# Refining an antibody Fv against a DUF7344 domain-containing protein

The target is a DUF7344 domain-containing protein from Halomicroarcula laminariae: MTDQAIGYGPLFSVLAHPRRRALVVLLAIAPEGSLDLATAAHVLAVLEDGSGVSTKQVRNVRTSLKRSHQAPLQTADIVEYGTSRLERGPRFGAAVRAIAHAAEKPQTQQ

The starting Fv, numbered sequentially along each chain: VH: QVQLVQSGAEVKKPGSSVKVSCKASGYTDTDGKVNWVRQAPGQGLEWMGRVIPKNGTTDYAEKFKKRVTITADKSTSTAYMELSSLRSEDTAVYYCARRNVGGGYREYWGQGTLVTVSS VL: EIVLTQSPDFQSVTPKEKVTITCSANSAVDMMYWYQQKPDQSPKLWVHGTSKLASGVPSRFSGSGSGTDFTLTINSLEAEDAATYYCHHYSYGSRTFGGGTKVEIK

Folding the sequences together gives this model.
Amino acid sequence: MTDQAIGYGPLFSVLAHPRRRALVVLLAIAPEGSLDLATAAHVLAVLEDGSGVSTKQVRNVRTSLKRSHQAPLQTADIVEYGTSRLERGPRFGAAVRAIAHAAEKPQTQQ
Amino acid sequence: QVQLVQSGAEVKKPGSSVKVSCKASGYTDTDGKVNWVRQAPGQGLEWMGRVIPKNGTTDYAEKFKKRVTITADKSTSTAYMELSSLRSEDTAVYYCARRNVGGGYREYWGQGTLVTVSS
Amino acid sequence: EIVLTQSPDFQSVTPKEKVTITCSANSAVDMMYWYQQKPDQSPKLWVHGTSKLASGVPSRFSGSGSGTDFTLTINSLEAEDAATYYCHHYSYGSRTFGGGTKVEIK
Repeated sequence: MTDQAIGYGPLFSVLAHPRRRALVVLLAIAPEGSLDLATAAHVLAVLEDGSGVSTKQVRNVRTSLKRSHQAPLQTADIVEYGTSRLERGPRFGAAVRAIAHAAEKPQTQQ
Repeated sequence: QVQLVQSGAEVKKPGSSVKVSCKASGYTDTDGKVNWVRQAPGQGLEWMGRVIPKNGTTDYAEKFKKRVTITADKSTSTAYMELSSLRSEDTAVYYCARRNVGGGYREYWGQGTLVTVSS
Repeated sequence: EIVLTQSPDFQSVTPKEKVTITCSANSAVDMMYWYQQKPDQSPKLWVHGTSKLASGVPSRFSGSGSGTDFTLTINSLEAEDAATYYCHHYSYGSRTFGGGTKVEIK
């Protein structure tokens, strides 16, 4: 039963993108499971490009969180989107478990 | 303040269709989801489906999937639920609801629309 | 489909006493949501994500649980808490409500 929920294609398809996985991890450690969109964009930009990121780099990540990542994450019920905030969705726990499972058993071993 | 206002009560014959509207007024978060839930008289809550207005995607409960169509019009901040092939057991109050992500876990519900299906 | 079984269906409780409502799922769920509904009113989100109180909910309420077993607790019942409470979950391809628990003042 539990392996079935972890290995399902929709979750793995959505979580194939590294920025989406990083966002899930940020929400996992965020106080109250909630995160300001601007803060998420800043932290993700730092994780991707190092400290000292430009305002333009942060803005680009923020835009992508809405334009590229919202539909997949929201439709899969992993992340709930508001205008300026993100929260854990109903399937957030399944997403965290899928990320943890993939790290334990790398894709190339399949 | 966000308010969801639904269309008025309807009386319908078996076999017909009903379309209930849900208009948001005040501050409106267009990034969320609009859910539809019904409640038969004296009974519990039953989730029917939802739409994400930003991109139009839907998810329907299996029980209703062949009879329900949920849509949204972003330009008027209005969502719609249409239920076809009505039967007497579809008599219920129909609610729309949407969550405002951020601001303390708020969820807004419409006032409900009574749909009565009588032969 | 995940079926939610609430217990009890009905409680009549003396003011200031503790109310415990349980919700059992027939298979594991990640989060549980709770709704309060008073007669002739729309439901209100009461507890989000198992344990987070919705805006305006008094601190005498708490939610807890994991896996298949979840609980809504009222530490000290007030008159305004008389209502029906529903648990609700999201799962893949399915979202359902429990049958409800009606709480009255004795």

All structures and binding effects described here are predicted by computation, not measured in a laboratory.

## CDR-H2, CDR-H3 and the light-chain loops

The first design carries heavy-chain N55→F, replacing an asparagine that only grazes target A71 and T75. Per the model, this probably enhances recognition of the target. The phenylalanine packs against Q70 and A71 on a target helix, and heavy-chain T57 gains a hydrogen bond to target T75. Covering the helix likely outweighs the hydrogen bonds lost from CDR-H1. F55 is carried forward.

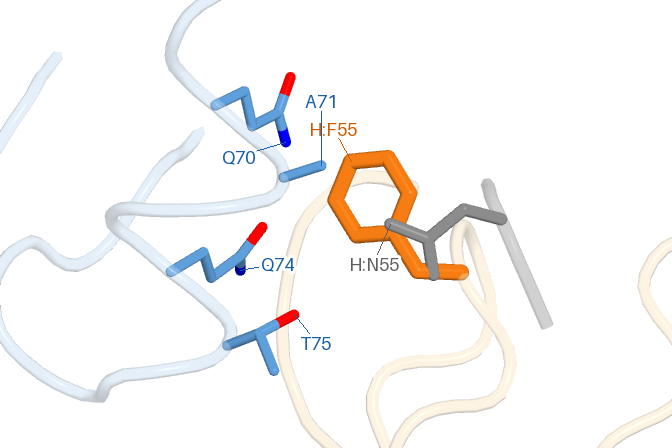
Heavy-chain N55→F beside target Q70, A71, Q74 and T75, with the old side chain gray, the new one orange and target residues blue. These views use one predicted model apiece and draw its polar contacts as dashes; the discussion ignores those that don't recur across predictions.

Light-chain Y90→T shrinks a residue that rests against target P90. Predicted affinity turns out about unchanged. Threonine still meets the proline, suggesting that this contact needs no aromatic ring. The best design so far keeps Y90.

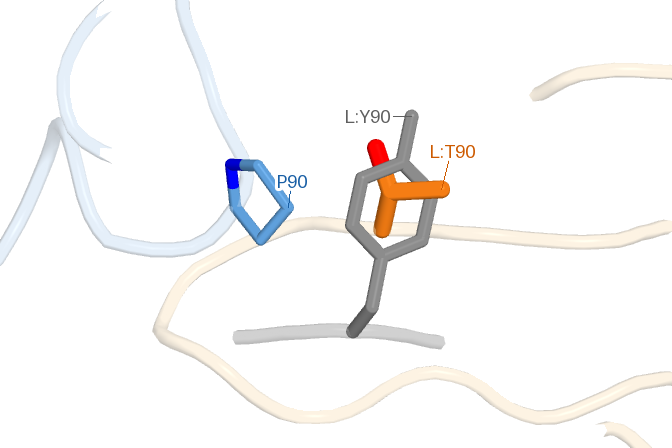
Light-chain Y90→T beside target P90.

The next design combines heavy-chain F55→I, V101→I and G102→P with light-chain Y92→F. Beforehand, F55 covers target Q70 and A71; V101 contacts target Y81, G82, R85 and E87; the G102 backbone bonds to target E87; and Y92 touches target A94 and hydrogen-bonds to R97. The set leaves the Fv a weaker predicted binder and is dropped. I55 keeps the helix contacts, while I101 meets target E80 and E87, P102 meets target R85, and F92 meets target P10 and R91. Proline lacks a backbone NH and phenylalanine a hydroxyl, so lost hydrogen bonds may contribute.

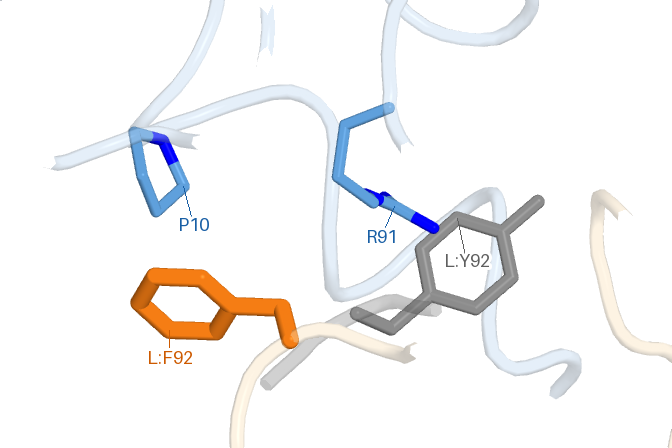
Light-chain Y92→F near target P10 and R91, with the old binder laid onto the new pose.

Light-chain Y92→R, on its own, replaces the same tyrosine beside target A94 and R97. In the model, recognition probably stays intact. The arginine merely brushes target R91, so the tyrosine's contacts appear dispensable here. Y92 stays in place.

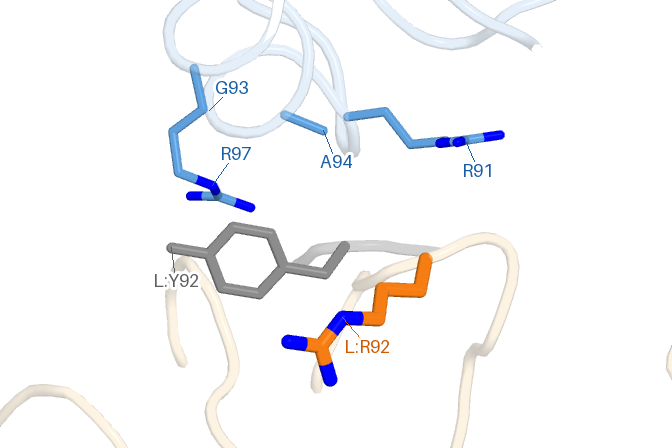
Light-chain Y92→R near target R91, G93, A94 and R97.

Heavy-chain F55→N, T57→L and V101→P come with light-chain M31→E. F55 and T57 lie on the target helix at Q70, A71 and T75, V101 contacts the stretch from target Y81 to E87, and M31 skims target R88. Computed affinity turns out far lower. N55 and L57 hardly reach the helix, and E31 only brushes target P90, although P101 stays packed. Heavy-chain R50 also loses its salt bridge to target D77. A loosened CDR-H2 is a plausible cause, though no substitution is isolated.

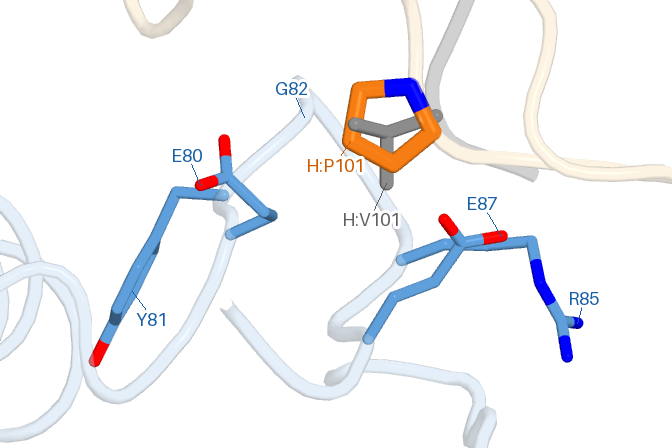
Heavy-chain V101→P among target E80, Y81, G82, R85 and E87.

## Polar contacts across both chains

Heavy-chain D31→E and G102→D are joined by light-chain K52→R. D31 forms a salt bridge with target K66 and also contacts Q70, Q74, Y81 and G82; G102 bonds through its backbone to target E87; K52 lies against target E32. Together the substitutions make the Fv a stronger predicted binder, and all are carried forward.

E31 preserves the aspartate's contacts. D102 hydrogen-bonds to the backbone of target T83, S84 and R85 and to the T83 and S84 side chains, while R52 adds a salt bridge and a hydrogen bond to target E32. A carboxylate suits a loop offering backbone NH groups and hydroxyls, but D102 and R52 may share the credit.

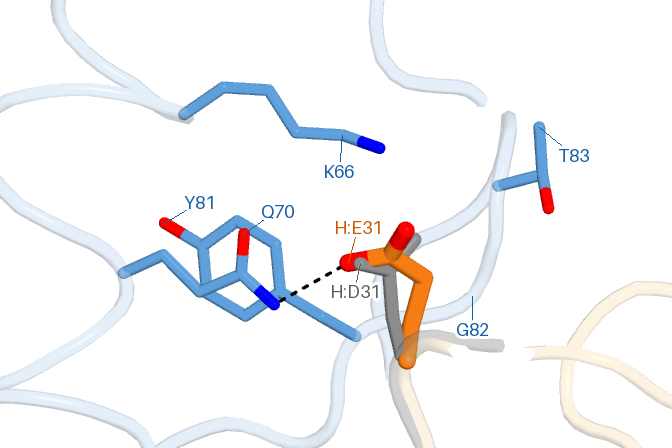
Heavy-chain D31→E beside target K66, Q70, Y81, G82 and T83.

Light-chain Y90→T is tried in this new background, where the tyrosine still contacts target P90. Per the model, recognition is probably unaffected. Threonine again appears to supply enough packing against the proline, and the best design so far retains Y90.

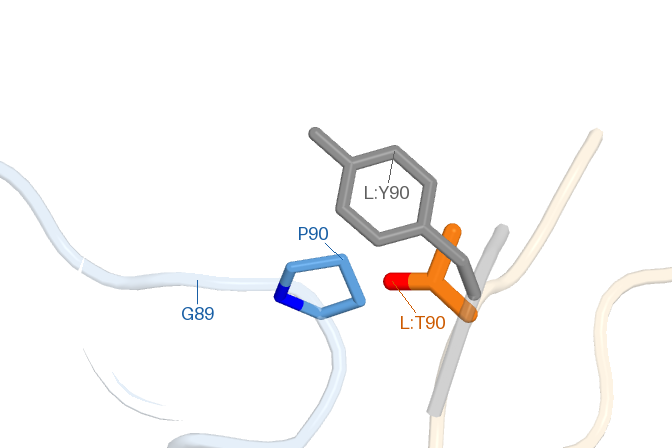
Light-chain Y90→T beside target G89 and P90.

Light-chain D30→S replaces an aspartate paired with target R97. Modelled affinity turns out lower. Serine loses the salt bridge and only grazes target P90, and new packing between heavy-chain Y105 and target E87 does not compensate. This single substitution points to a real role for the negative charge, and D30 stays.

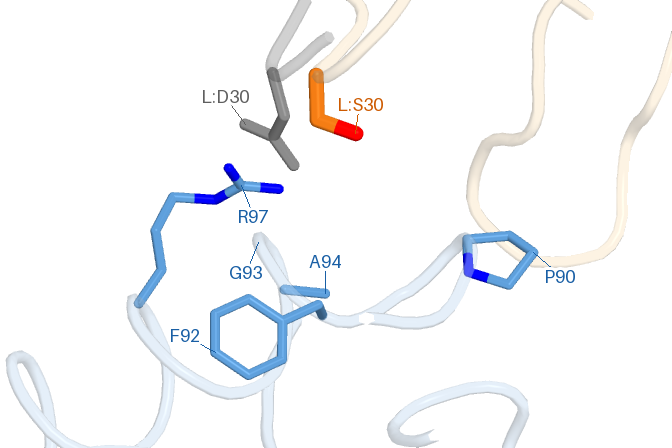
Light-chain D30→S near target P90, G93, A94 and R97.

Heavy-chain I52→E and F55→Y accompany light-chain S91→Y and Y92→R. I52 rests on target Q74 and F55 on target Q70 and A71; S91 skims target P90, and Y92 now lies against target G93 and A94. The Fv is predicted to become a much weaker binder. The pose shifts: E52 hydrogen-bonds to target T75, Y55 keeps only target A71, Y91 meets target R91, and R92 scarcely reaches target Y8. Heavy-chain K54 and T57 lose their hydrogen bonds to the helix. Putting a charge at a packing position may be part of the cause.

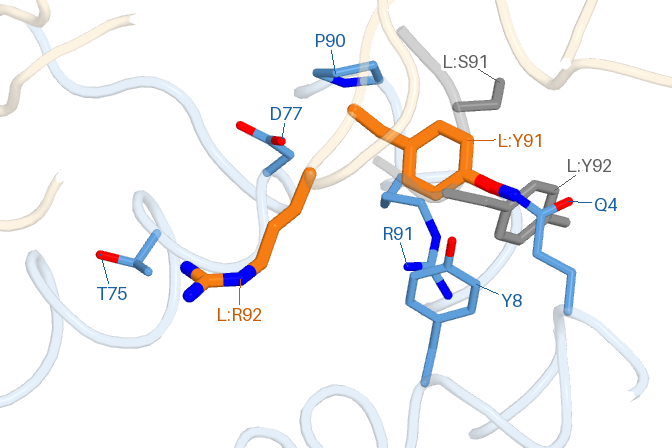
Light-chain S91→Y and Y92→R with target Y8, D77, P90 and R91, the old binder laid onto the new pose.

## CDR-H1 and the flanking light-chain contacts

Heavy-chain E31→D and K33→D come with light-chain G93→R. E31 pairs with target K66, K33 bridges target D77 and E80, and G93 grazes target R91. The model suggests that recognition remains about the same, so the set is not adopted. D31 keeps the same partners, and R93 finds no lasting one. D33 hydrogen-bonds to target Q74 but sits near the like charge of D77, while heavy-chain R99 takes over the bridge to target E80. Gains and losses plausibly cancel.

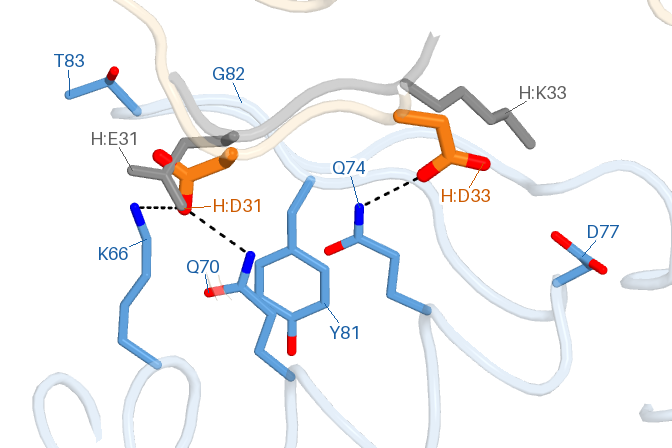
Heavy-chain E31→D and K33→D near target K66, Q70, Q74 and D77.

Heavy-chain Y105→H is combined with light-chain D30→A and the light-chain framework substitution H48→E. D30 holds target R97, whereas Y105 only brushes target E32 and E87, and H48 target E87. Predicted affinity turns out far lower. The Fv adopts a different pose, with H105 on target R91, A30 on target Q70 and A71, and E48 near the acidic target D77. Losing the R97 bridge probably contributes, as with serine, but the contacts do not explain the whole rearrangement.

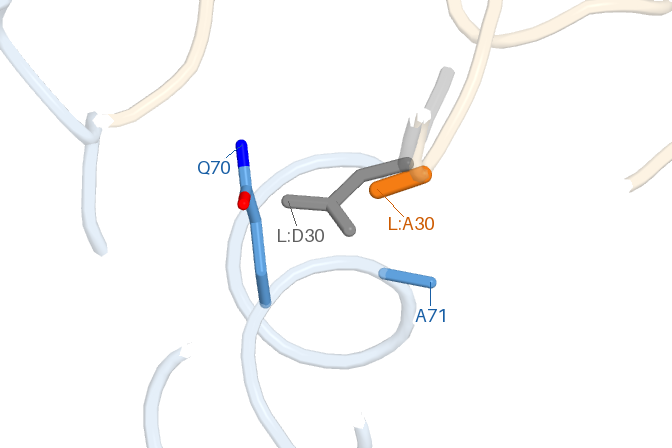
Light-chain D30→A beside target Q70 and A71, with the old binder laid onto the new pose.

Heavy-chain E31→D and K33→T are paired with light-chain Y90→T and G93→R. As before, E31 bridges to target K66, K33 to target D77 and E80, Y90 touches target P90, and G93 skims target R91. These substitutions leave the Fv a stronger binder in the prediction, and all are carried forward.

T33 hydrogen-bonds to target Q74, heavy-chain R99 pairs with target E80, and heavy-chain D29 gains contacts with target T83. D31 and T90 keep their partners, and R93 has no steady one. This design differs from the D33 design only at heavy-chain 33 and light-chain 90. Since Y90→T is neutral alone, the likeliest advantage is that threonine reaches Q74 without placing a negative charge beside target D77.

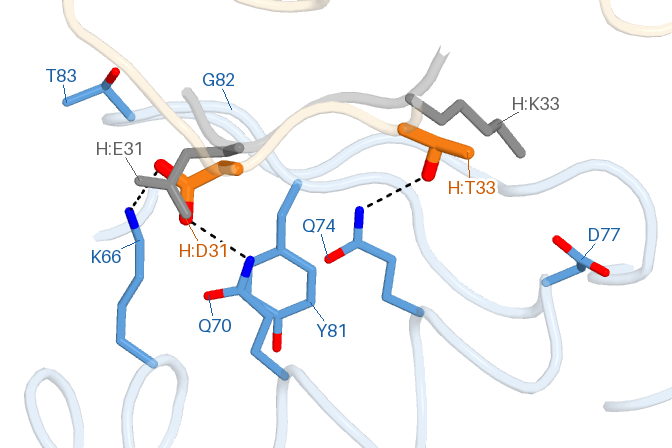
Heavy-chain E31→D and K33→T near target K66, Q70, Q74 and D77.

Heavy-chain D31→F and Y105→I come with light-chain Y92→V. D31 holds its network around target K66, Q70 and Q74; Y105 now hydrogen-bonds to target E80 and leans on E87; Y92 covers target I6, G7, P10 and R91. Per the model, recognition is probably severely impaired. Neither F31 nor I105 keeps a stable contact, and V92 reaches only target G7. The likely reason is that nonpolar side chains cannot replace bonds to this charged surface.

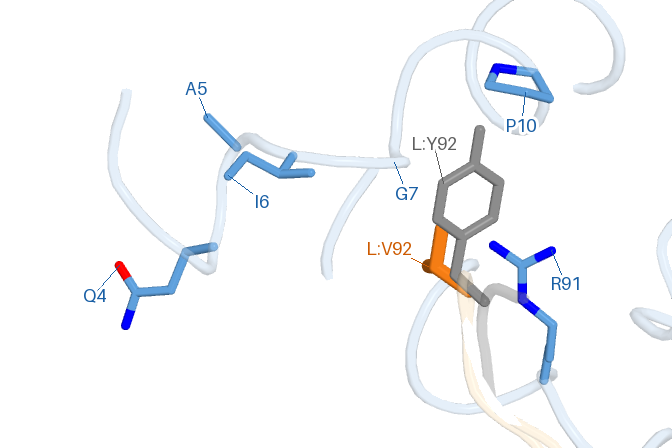
Light-chain Y92→V near target I6, G7, P10 and R91.

## The arginines around target D77

Heavy-chain R50→L is combined with light-chain D30→T and Y92→W. R50 bridges to target D77 and bonds to the T75 backbone; D30 engages target G93, A94 and R97; Y92 covers the patch around target P10. Computed affinity turns out far lower. No reliable pose emerges, so new contacts cannot be assigned, although removing both salt bridges is a reasonable suspect.

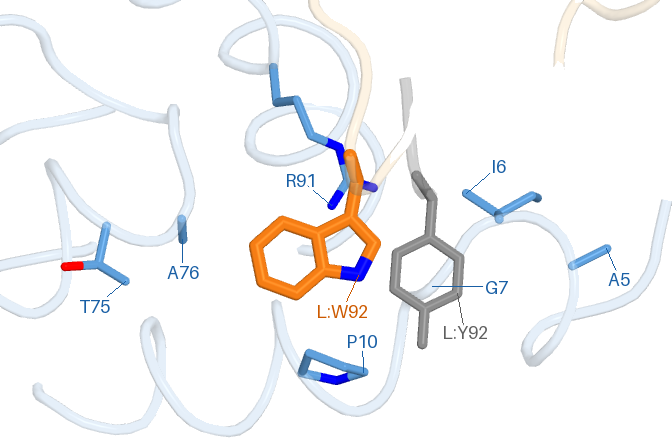
Light-chain Y92→W near target I6, G7, P10 and R91, with the variant laid onto the earlier design's pose.

Heavy-chain D29→M, D31→Y and F55→T accompany light-chain R95→Y. D29 hydrogen-bonds to target T83, D31 pairs with target K66, F55 covers target Q70 and A71, and R95 pairs with target D77. The set leaves the Fv a far weaker predicted binder. M29 has no steady partner, Y31 simply packs against target G82 and T83, T55 hardly reaches target A71, and Y95 offers D77 only a hydrogen bond. Lost charge pairs and lost packing probably add up.

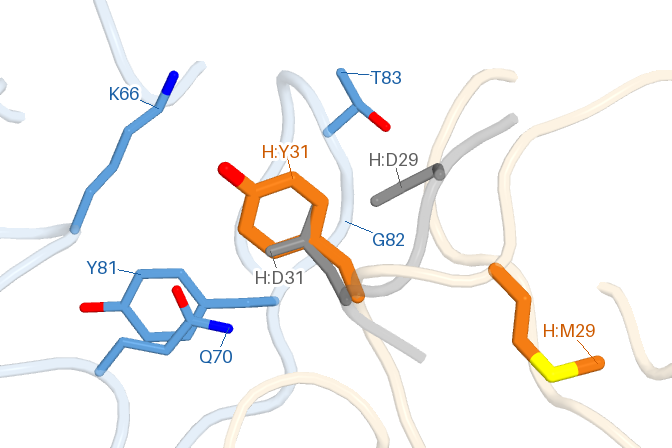
Heavy-chain D29→M and D31→Y near target K66, Q70, G82 and T83.

Heavy-chain R50→Y alone replaces the arginine that engages target T75 and D77. In the model, this probably impairs recognition. Tyrosine only grazes T75, and added packing by heavy-chain T57 and light-chain T90 does not make up the difference. The arginine's charge and reach both seem useful, and it stays.

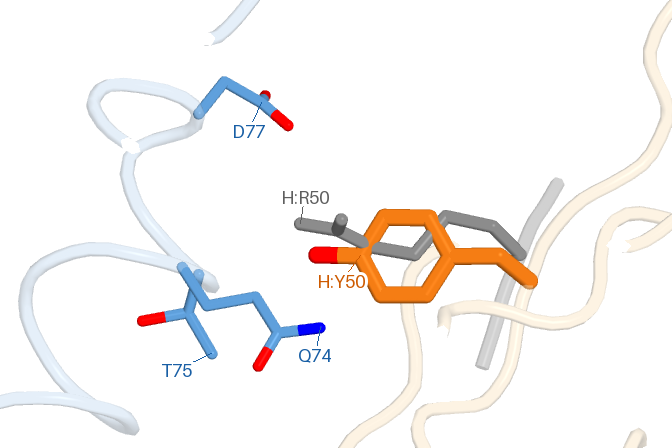
Heavy-chain R50→Y beside target Q74, T75 and D77.

## The interface as a whole

The best design overall carries heavy-chain K33→T, N55→F and G102→D with light-chain K52→R, Y90→T and G93→R, and is predicted to bind far better than the starting Fv.

Its sequence: VH: QVQLVQSGAEVKKPGSSVKVSCKASGYTDTDGTVNWVRQAPGQGLEWMGRVIPKFGTTDYAEKFKKRVTITADKSTSTAYMELSSLRSEDTAVYYCARRNVDGGYREYWGQGTLVTVSS VL: EIVLTQSPDFQSVTPKEKVTITCSANSAVDMMYWYQQKPDQSPKLWVHGTSRLASGVPSRFSGSGSGTDFTLTINSLEAEDAATYYCHHTSYRSRTFGGGTKVEIK

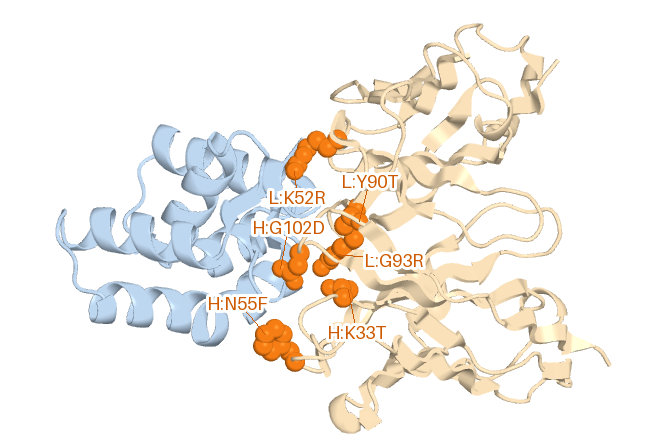
The whole final complex, with the target pale blue, the binder pale orange and side chains that differ from the start as orange spheres.

The predictions favor matched charges around a patch of helix packing. Single substitutions support an arginine at heavy-chain 50 for target D77, an aspartate at light-chain 30 for target R97, and a phenylalanine at heavy-chain 55 over target Q70 and A71.

Combined substitutions suggest, less directly, an acid at heavy-chain 31 for target K66, a small neutral polar residue at heavy-chain 33, nonpolar packing at heavy-chain 52, and an aspartate at heavy-chain 102 for target T83 to R85. Arginines at light-chain 52 and 95 appear to suit the target's acids. Light-chain 90 tolerates threonine, and light-chain 92 tolerates arginine where it is tried alone.

The predictions disfavor trading the salt bridges at heavy-chain 31 and 50 or light-chain 30 for uncharged side chains, as well as combinations that strip CDR-H2 of its packing against the target helix.